# Pairing a minibinder with a strand of a gastropod LTD protein

An exposed β-strand offers backbone hydrogen bonds to almost any strand that can lie beside it, so recognition also depends on matching its side chains. Here these mix positive charges, an aromatic ring and small polar groups. The target is an LTD domain-containing protein from Gastropoda, and the binder has 94 residues.

Target sequence: MMRGEVSAKTTYQRTANGPVSISEANPEGKFILLENNATGGVRKDMNLDGWKLRRVCDNNTKRPYEYIFRNYILKPNKSVKIFARSLASQAGPNDLVYRDADTWGTGAEVATTLLNEKGEEKASHIQKTNYSQ

Starting binder: LRIEEENDGETFTITVIVGNVRVRILFDLRGNPNRRIEVVSVSVVRRGNQLFLRVTVFVFENGRRIKHVIIDTQIDESDLNGEGEVEIVFPIDV

Folding the sequences together gives this model.
């Protein structure tokens, strides 16, 4: 009898080029959390108008989830959650809702990226599952 | 906890040893020869019932900081107290 016990471990990688980061991308697909980490004595409003969140799950790499910000300024040291549609009732007055789907998706390998209005990547959050015995 | 760094010109490797757990994080520099990695911090963080090894680095290109990278690698508390060495290898694309 062959017996395998597989231990799954998750790794998160967060990258930011600038003050806005993806501090959390909920692994159950409930929300994405952005923060404006204004540090070094420079406090800067971040106008996200035309910026895009793009999320690709490993089981559906050809149909990414995409959200485009409209008329949204993320103030220094503030954060915003972008809830999936099924969780819209949990969004506070300063939160946003992704209305294109009931979920942000799930997977063993999931990449969430923030693109500016020119399509340049400014932040990323990568979830990967590693298996060991 | 112990931290070892190695740069062979093509790969920058951070090895973090916590008890019986060895975590190796490999940064591929071949496509970006002017990039350098600076380790900012290494810590163990707890979120609920899960432990993570958190490695924070800055990425420099031509002497200018271009990225801030935080890597959280889940570790099991039982592996820290167990017998035998556990190794996790995680390549990073920067």
């Amino acid at each position: 009898m062959m017996r395998g016990e597989v231990s799954a471990k998750t790794t998160y990688q967060r990258t930011a080029n600038g003050p806005v980061s993806i501090s959390e991308a909920n692994p159950e697909g409930k929300f994405i959390l952005l923060e404006n980490n204004a540090t070094g004595g420079v406090r800067k409003d971040m106008n996200l108008d035309g910026w895009k969140l793009r999320r690709v799950c490993d089981n559906n790499t050809k149909r990414p989830y995409e959200y485009i910000f409209r008329n949204y300024i993320l103030k220094p040291n503030k954060s915003v959650k972008i809830f999936a549609r099924s969780l819209a009732s949990q969004a506070g007055p300063n939160d946003l809702v992704y209305r294109d789907a009931d979920t942000w998706g799930t997977g063993a390998e999931v990449a969430t990226t923030l693109l500016n209005e020119k399509g340049e990547e400014k932040a990323s959050h990568i979830q990967k599952t590693n298996y060991s015995q | 906890l112990r931290i070892e760094e190695e740069n062979d010109g093509e790969t920058f490797t951070i090895t973090v040893i916590v008890g019986n757990v060895r975590v190796r994080i490999l940064f591929d520099l071949r496509g970006n020869p002017n990039r350098r990695i600076e380790v900012v911090s290494v810590s163990v963080v707890r979120r609920g019932n899960q432990l993570f090894l958190r490695v924070t680095v800055f990425v420099f290109e031509n002497g200018r900081r271009i990225k801030h990278v935080i890597i959280d690698t889940q570790i099991d508390e039982s592996d820290l107290n167990g017998e035998g060495e556990v190794e996790i290898v995680f390549p990073i694309d920067v």

Every structure and binding outcome here is a computational prediction, not a measurement.

At the start, binder residues 68, 70, 72 and 74, on its sixth strand, form backbone hydrogen bonds with target Ala16, Arg14, Tyr12 and Thr10, respectively. Each candidate alters the binder and is compared with the working design, the best so far.

## Along the paired strand

Problem: Changing His68 to Arg and Gln74 to Glu would impair recognition of the target. True?

Solution: Not true; predicted recognition stays steady, and the changes are not kept. Arg68 still bonds to target Ala16, and Glu74 still packs on target Lys9 and Thr10 and bonds to the Thr10 backbone. Backbone pairing can survive a side-chain swap.

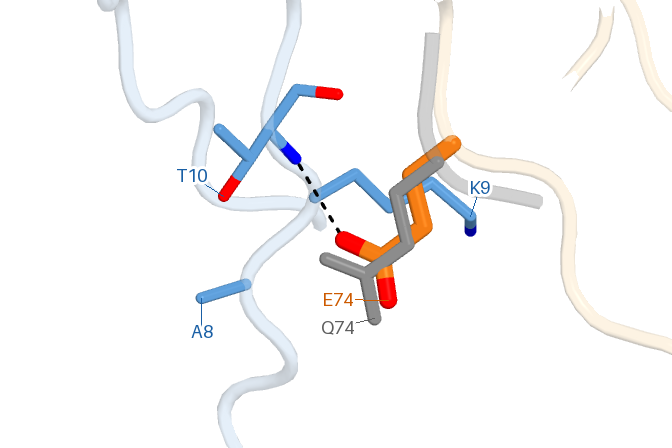
Gln74 to Glu beside target Ala8, Lys9 and Thr10, with the old side chain gray, the new one orange and target residues blue. In every panel, a dashed line is a polar contact in that particular model; only those that persist from model to model count as bonds in the text.

Problem: What does changing Lys67 to Gln and Ile71 to Val do to affinity?

Solution: It leaves predicted affinity about unchanged, so the starting design stays. Lys67 packs on target Thr15, whereas Gln only grazes Thr15 and Ala16. Position 71 lightly touches target Thr11, Tyr12 and Gln13 with either side chain.

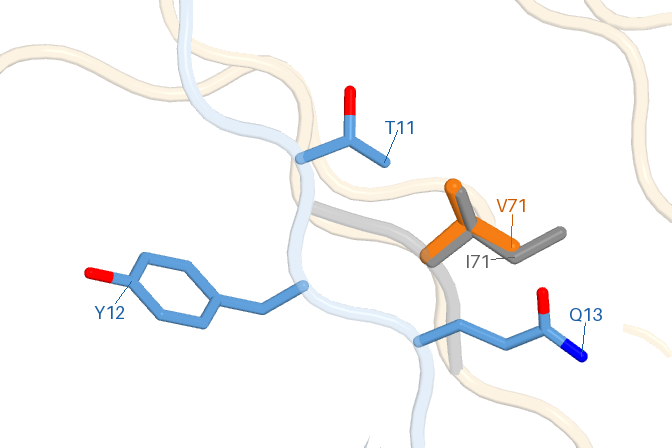
Ile71 to Val near target Thr11, Tyr12 and Gln13.

Problem: Should Lys67 to Arg with Asp76 to Asn be considered a downgrade?

Solution: Yes, a predicted downgrade. Asp76, in a binder loop, forms a salt bridge with target Lys9 and a hydrogen bond to target Ser7; neutral Asn keeps neither. Arg67 also gives up the packing on target Thr15, so either loss could contribute.

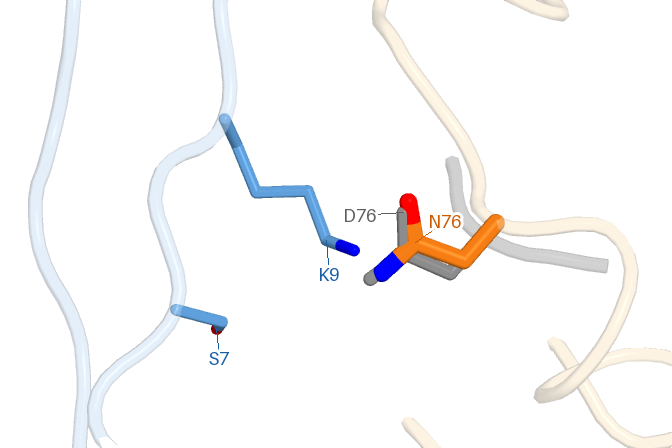
Asp76 to Asn with target Ser7 and Lys9.

Problem: Changing His68 to Glu, Gln74 to Leu and Ile88 to Asn would impair recognition. True?

Solution: True, the model has recognition impaired. Positions 68 and 74 keep their backbone pairing, but Leu74 loses Gln's additional bond to target Thr10 and its packing on target Lys9. Asn88, on the seventh strand, also leaves Lys9 and rests on target Thr11. Uncovering the lysine's hydrocarbon stem may be costly.

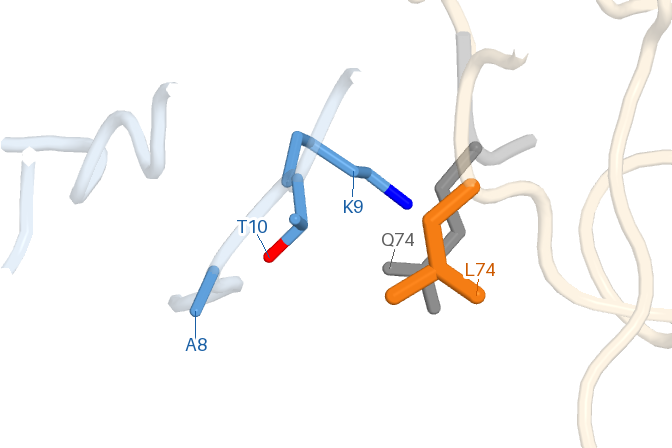
Gln74 to Leu beside target Ala8, Lys9 and Thr10.

Problem: What happens to affinity when Asp72 becomes Glu and Ile92 becomes Val?

Solution: Predicted affinity falls. The longer Glu72 reaches a salt bridge with target Arg14 but stops packing on target Tyr12, and the shorter Val92 nearly loses target Gln13. Packing on target Lys9 and Thr15 goes too, although binder Thr73 gains target Thr11. The new charge pair apparently cannot repay these losses.

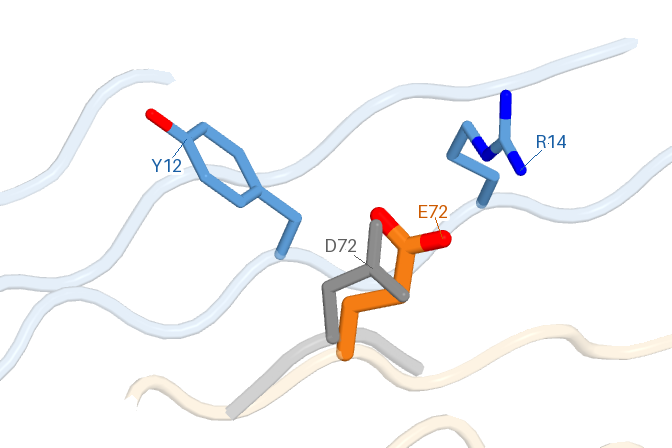
Asp72 to Glu with target Tyr12 and Arg14.

Problem: Is the candidate with Lys67 to Leu and His68 to Thr a step down?

Solution: No, a predicted upgrade, and it becomes the working design. Leu67 packs on target Asn17, where Lys lay against Thr15, and Thr68 keeps the backbone bond to target Ala16. Binder Phe90 moves from target Thr11 to Gln13, while binder Ile88 and Ile92 lose their packing. Leucine's nonpolar surface and threonine's preference for strands could both help.

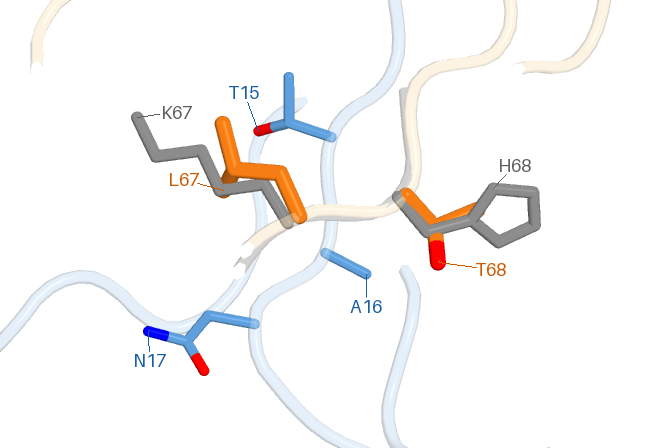
Lys67 to Leu and His68 to Thr near target Thr15, Ala16 and Asn17.

## Around target Lys9, Tyr12 and Arg14, and toward Asn17

Problem: Changing Phe52 to Ser and Arg65 to Lys would impair recognition. True?

Solution: True, and severely: the prediction no longer places the binder reliably. Phe52, on the fifth strand, packs on target Tyr12, and serine is probably too small and polar to replace its ring. Arg65 has no consistent target contact in the working design, though its change cannot be excused on that basis alone.

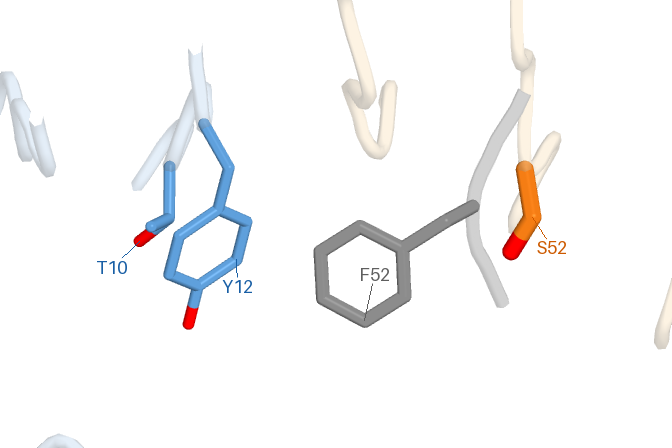
Phe52 to Ser with target Thr10 and Tyr12.

Problem: What do Leu67 to Ile, Ile70 to Val and Asp76 to Phe do to affinity?

Solution: They lower predicted affinity. Ile67 still packs on target Asn17, and Val70 still pairs with and lies against target Arg14. Phe76 rests on target Lys9 but cannot answer its charge, making the missing salt bridge the most visible suspect.

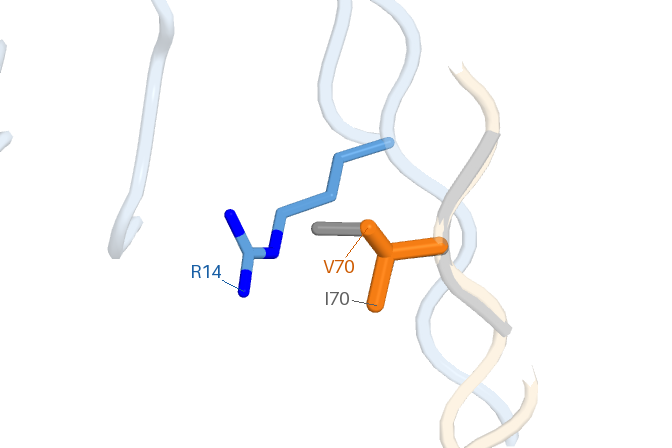
Ile70 to Val beside target Arg14.

Problem: Does Leu67 to Arg with Ile71 to Val count as a downgrade?

Solution: Yes, a computed downgrade. Arg67 leaves target Asn17 and merely brushes Ala16, Val71 remains marginal, and the binder shifts its position. Val71 has already appeared in a candidate with a neutral outcome, which points tentatively to the loss of leucine.

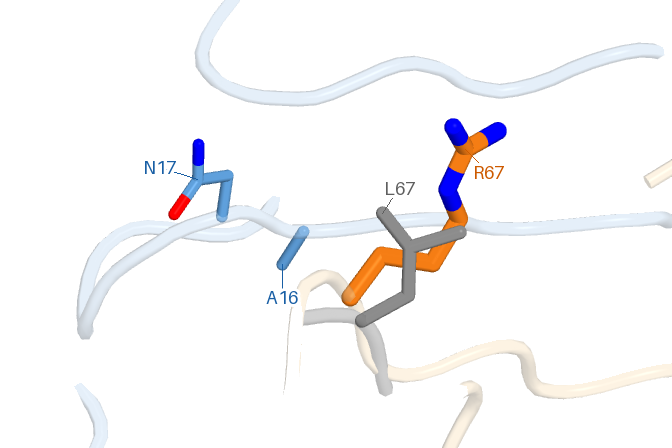
Leu67 to Arg near target Ala16 and Asn17.

Problem: Changing Ile70 to Glu, Gln74 to Leu and Asp76 to Tyr would impair recognition. True?

Solution: True, predicted recognition is greatly impaired, with no dependable arrangement of the complex. The changes remove the isoleucine lying against target Arg14, the glutamine bonding to target Thr10 and the acid paired with target Lys9. Glu70 might seem a natural partner for arginine, but it does not rescue this combination.

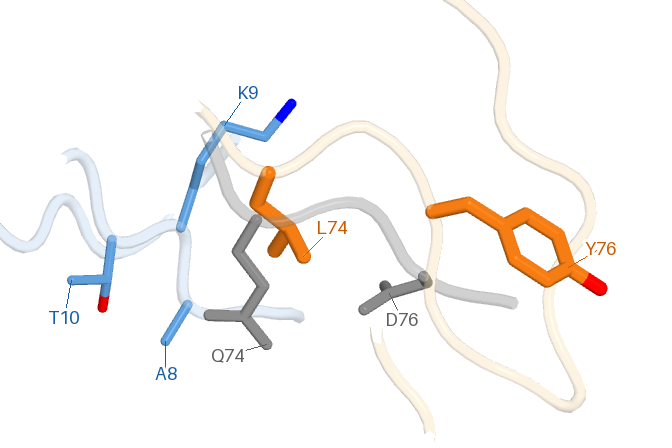
Gln74 to Leu and Asp76 to Tyr near target Ala8, Lys9 and Thr10.

Problem: How does affinity respond to Leu67 to Gln, Thr73 to Val and Asp76 to Pro?

Solution: Predicted affinity drops sharply. Gln67 loses target Asn17, while position 73 still only skims target Thr10 and Thr11. Pro76 packs on target Lys9 without a salt bridge, and binder Asp79 loses its bridge to that lysine too, perhaps because proline reshapes the loop. Both ends of the interface suffer.

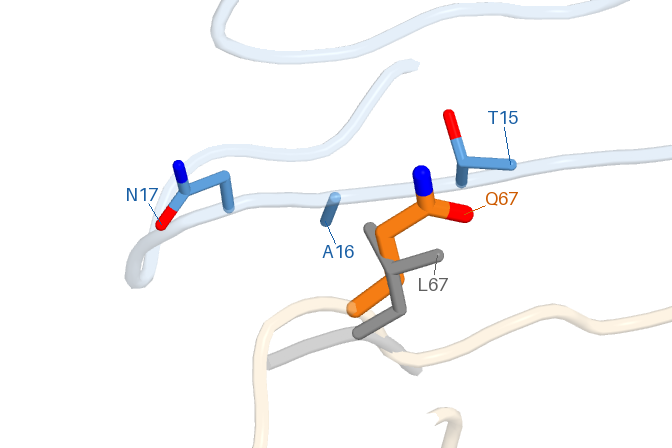
Leu67 to Gln near target Thr15, Ala16 and Asn17.

Problem: Is Phe52 to Tyr with Gln74 to Glu and Asp76 to Asn a downgrade?

Solution: Yes, according to the prediction. Tyr52 preserves the packing on target Tyr12, and Glu74 keeps its bonds to target Thr10. However, Glu74 no longer packs on target Lys9, and Asn76 loses the salt bridge. Renewed packing by binder Ile88, Phe90 and Ile92 does not appear to compensate.

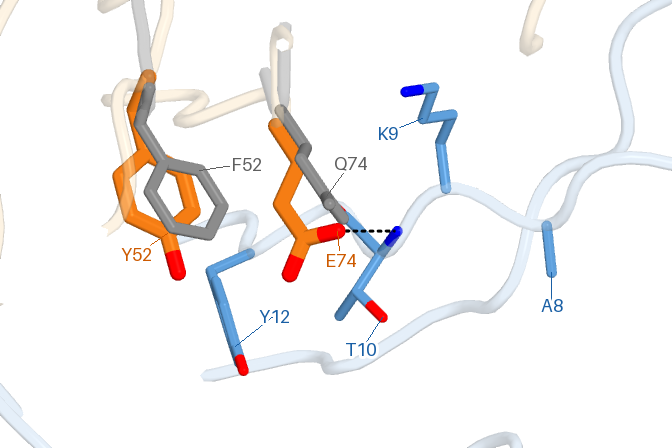
Gln74 to Glu and Phe52 to Tyr with target Ala8, Lys9, Thr10 and Tyr12.

Problem: Changing Phe52 to Met and Ile70 to Arg would impair recognition. True?

Solution: True, predicted recognition suffers badly, and no trustworthy placement emerges. Methionine removes the ring that meets target Tyr12. Arg70 replaces nonpolar packing on target Arg14 with a like charge, where binder Arg47 and Arg54 already sit close by. Lost packing and repulsion are both plausible causes.

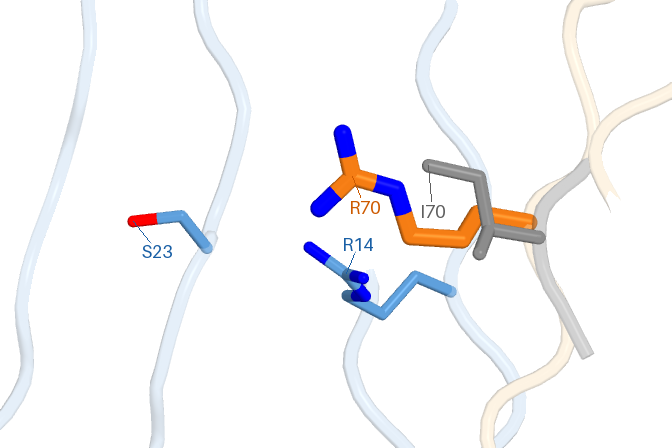
Ile70 to Arg with target Arg14 and Ser23, the candidate overlaid on the earlier design's pose.

## The strand's ends and neighboring binder surfaces

Problem: What do Ile66 to Gln and Gln74 to Glu do to affinity?

Solution: They raise predicted affinity, and both enter the working design. Position 66 still only brushes target Ala16 and Asn17, and Glu74 keeps Gln's contacts with target Lys9 and Thr10. Binder Leu67 adds packing on target Thr15, while binder Phe90 leaves Gln13. An acid near Lys9 may help, but earlier candidates with Glu74 did not improve, so any benefit seems to depend on context.

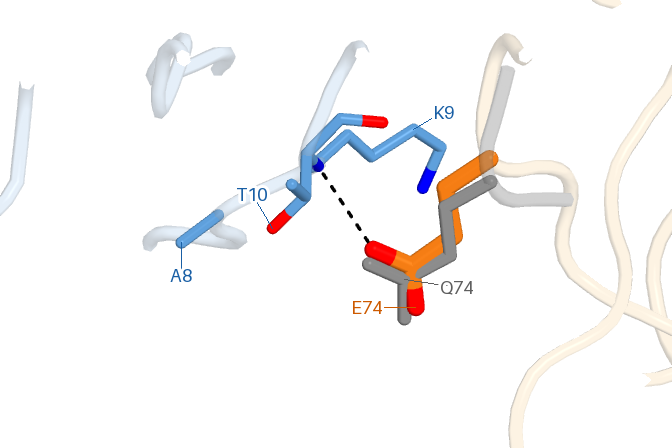
Gln74 to Glu beside target Ala8, Lys9 and Thr10.

Problem: Should Val44 to Ile with Leu67 to Lys be considered a downgrade?

Solution: Yes, a large predicted downgrade. Position 44, on the fourth strand, has no lasting target contact either way. Restoring Lys67 trades packing on target Thr15 and Asn17 for a glancing touch on Ala16. This suggests a preference for leucine, though Ile44 could also affect the binder's fold.

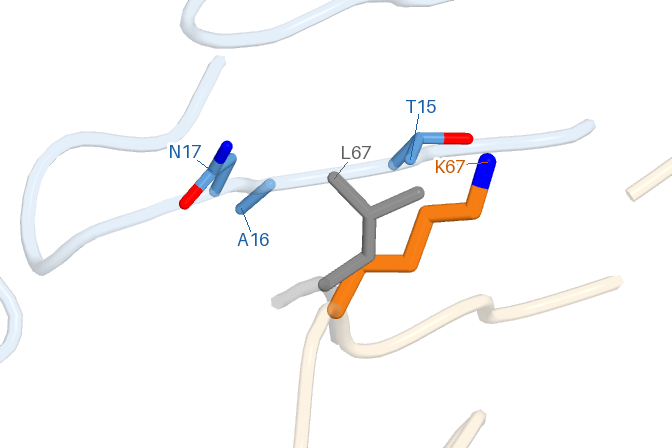
Leu67 to Lys near target Thr15, Ala16 and Asn17.

Problem: Changing Arg54 to Leu and Phe90 to Leu would impair recognition. True?

Solution: True, predicted recognition is much poorer. Leu54 removes a like charge near target Arg14, and Leu90 packs on target Thr11, which Phe only grazed. Binder Val69 and Thr73 gain contacts too. Yet binder Leu67 loses target Thr15, and binder Glu74 stops packing on target Lys9 and Thr10. These distant losses may outweigh the local gains.

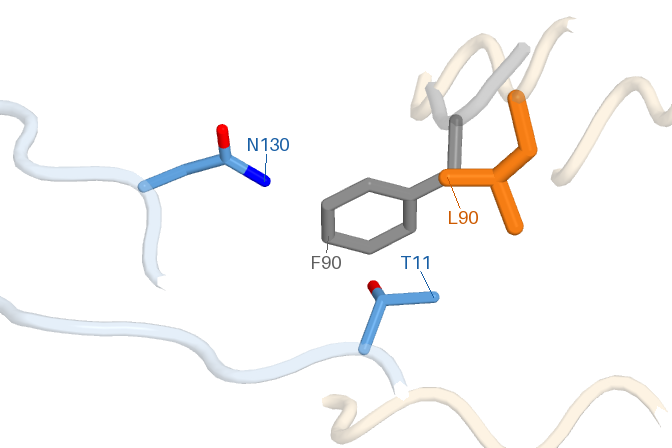
Phe90 to Leu with target Thr11 and Asn130.

Problem: What happens to affinity with binder Glu10 to Val, Gln66 to Ile and Val89 to Glu?

Solution: Predicted affinity rises, and all three changes are carried forward. Position 10, in a loop, and position 89, on the seventh strand, make no consistent target contact before or after. The restored Ile66 touches target Ala16 and Asn17 as lightly as Gln did. The contacts do not explain this gain.

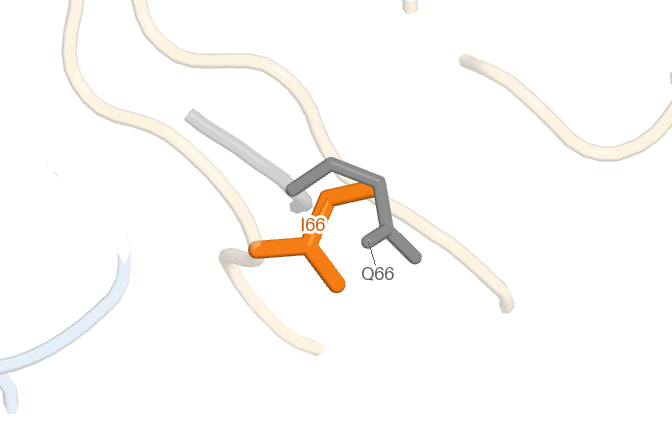
Gln66 to Ile, with no target residue close enough to be drawn.

Problem: Is Ile66 to His with Ile70 to His a step down?

Solution: Yes, a steep one in the prediction. His66 remains peripheral, and His70 still pairs with and packs on target Arg14, but neighboring binder Ile71 loses its packing on target Gln13. Replacing two β-branched side chains may make the strand less well organized, although the contacts say little about why the drop is so large.

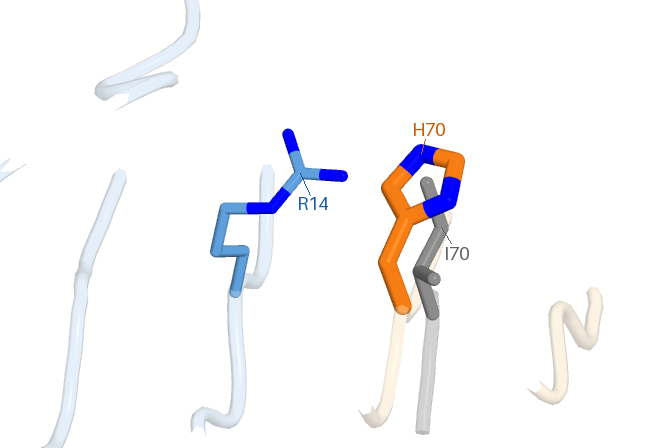
Ile70 to His beside target Arg14.

## What this target asks of a binder

The best design carries Glu10 to Val, Lys67 to Leu, His68 to Thr, Gln74 to Glu and Val89 to Glu. It is predicted to bind far better than the start, with a confidently modelled interface.

Final binder: LRIEEENDGVTFTITVIVGNVRVRILFDLRGNPNRRIEVVSVSVVRRGNQLFLRVTVFVFENGRRILTVIIDTEIDESDLNGEGEVEIEFPIDV

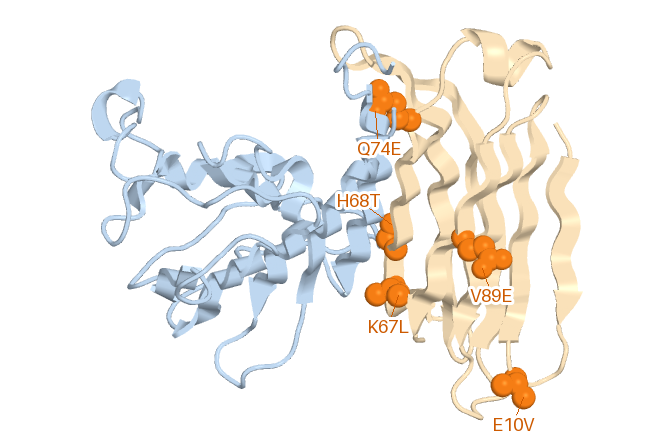
The final complex, with the target pale blue, the binder pale orange and side chains that differ from the start as orange spheres.

The predictions favor a strand paired through binder positions 68, 70, 72 and 74 with target Ala16, Arg14, Tyr12 and Thr10. Because every candidate combines changes, the side-chain preferences are inferences.

Around target Lys9, they favor an acid at binder position 76 and Glu or Gln at 74. Every candidate that replaces Asp76 fares worse. In the middle, they favor Phe52 and Asp72 against target Tyr12, and nonpolar, β-branched Ile70 against target Arg14. At the other end, they favor Leu67 on target Thr15 and Asn17, with Thr68 beside it. Binder Ile71 and Ile92 on target Gln13, Phe90 on target Thr11, and Arg65 hydrogen-bonded to target Thr39 complete the modelled interface.

The predictions argue against losing the charge at 76, removing the ring at 52, putting Leu at 74, or placing charged or polar side chains at 67 and 70. They also discourage chasing a new salt bridge or relieving a like charge when packing along the paired strand is lost in exchange.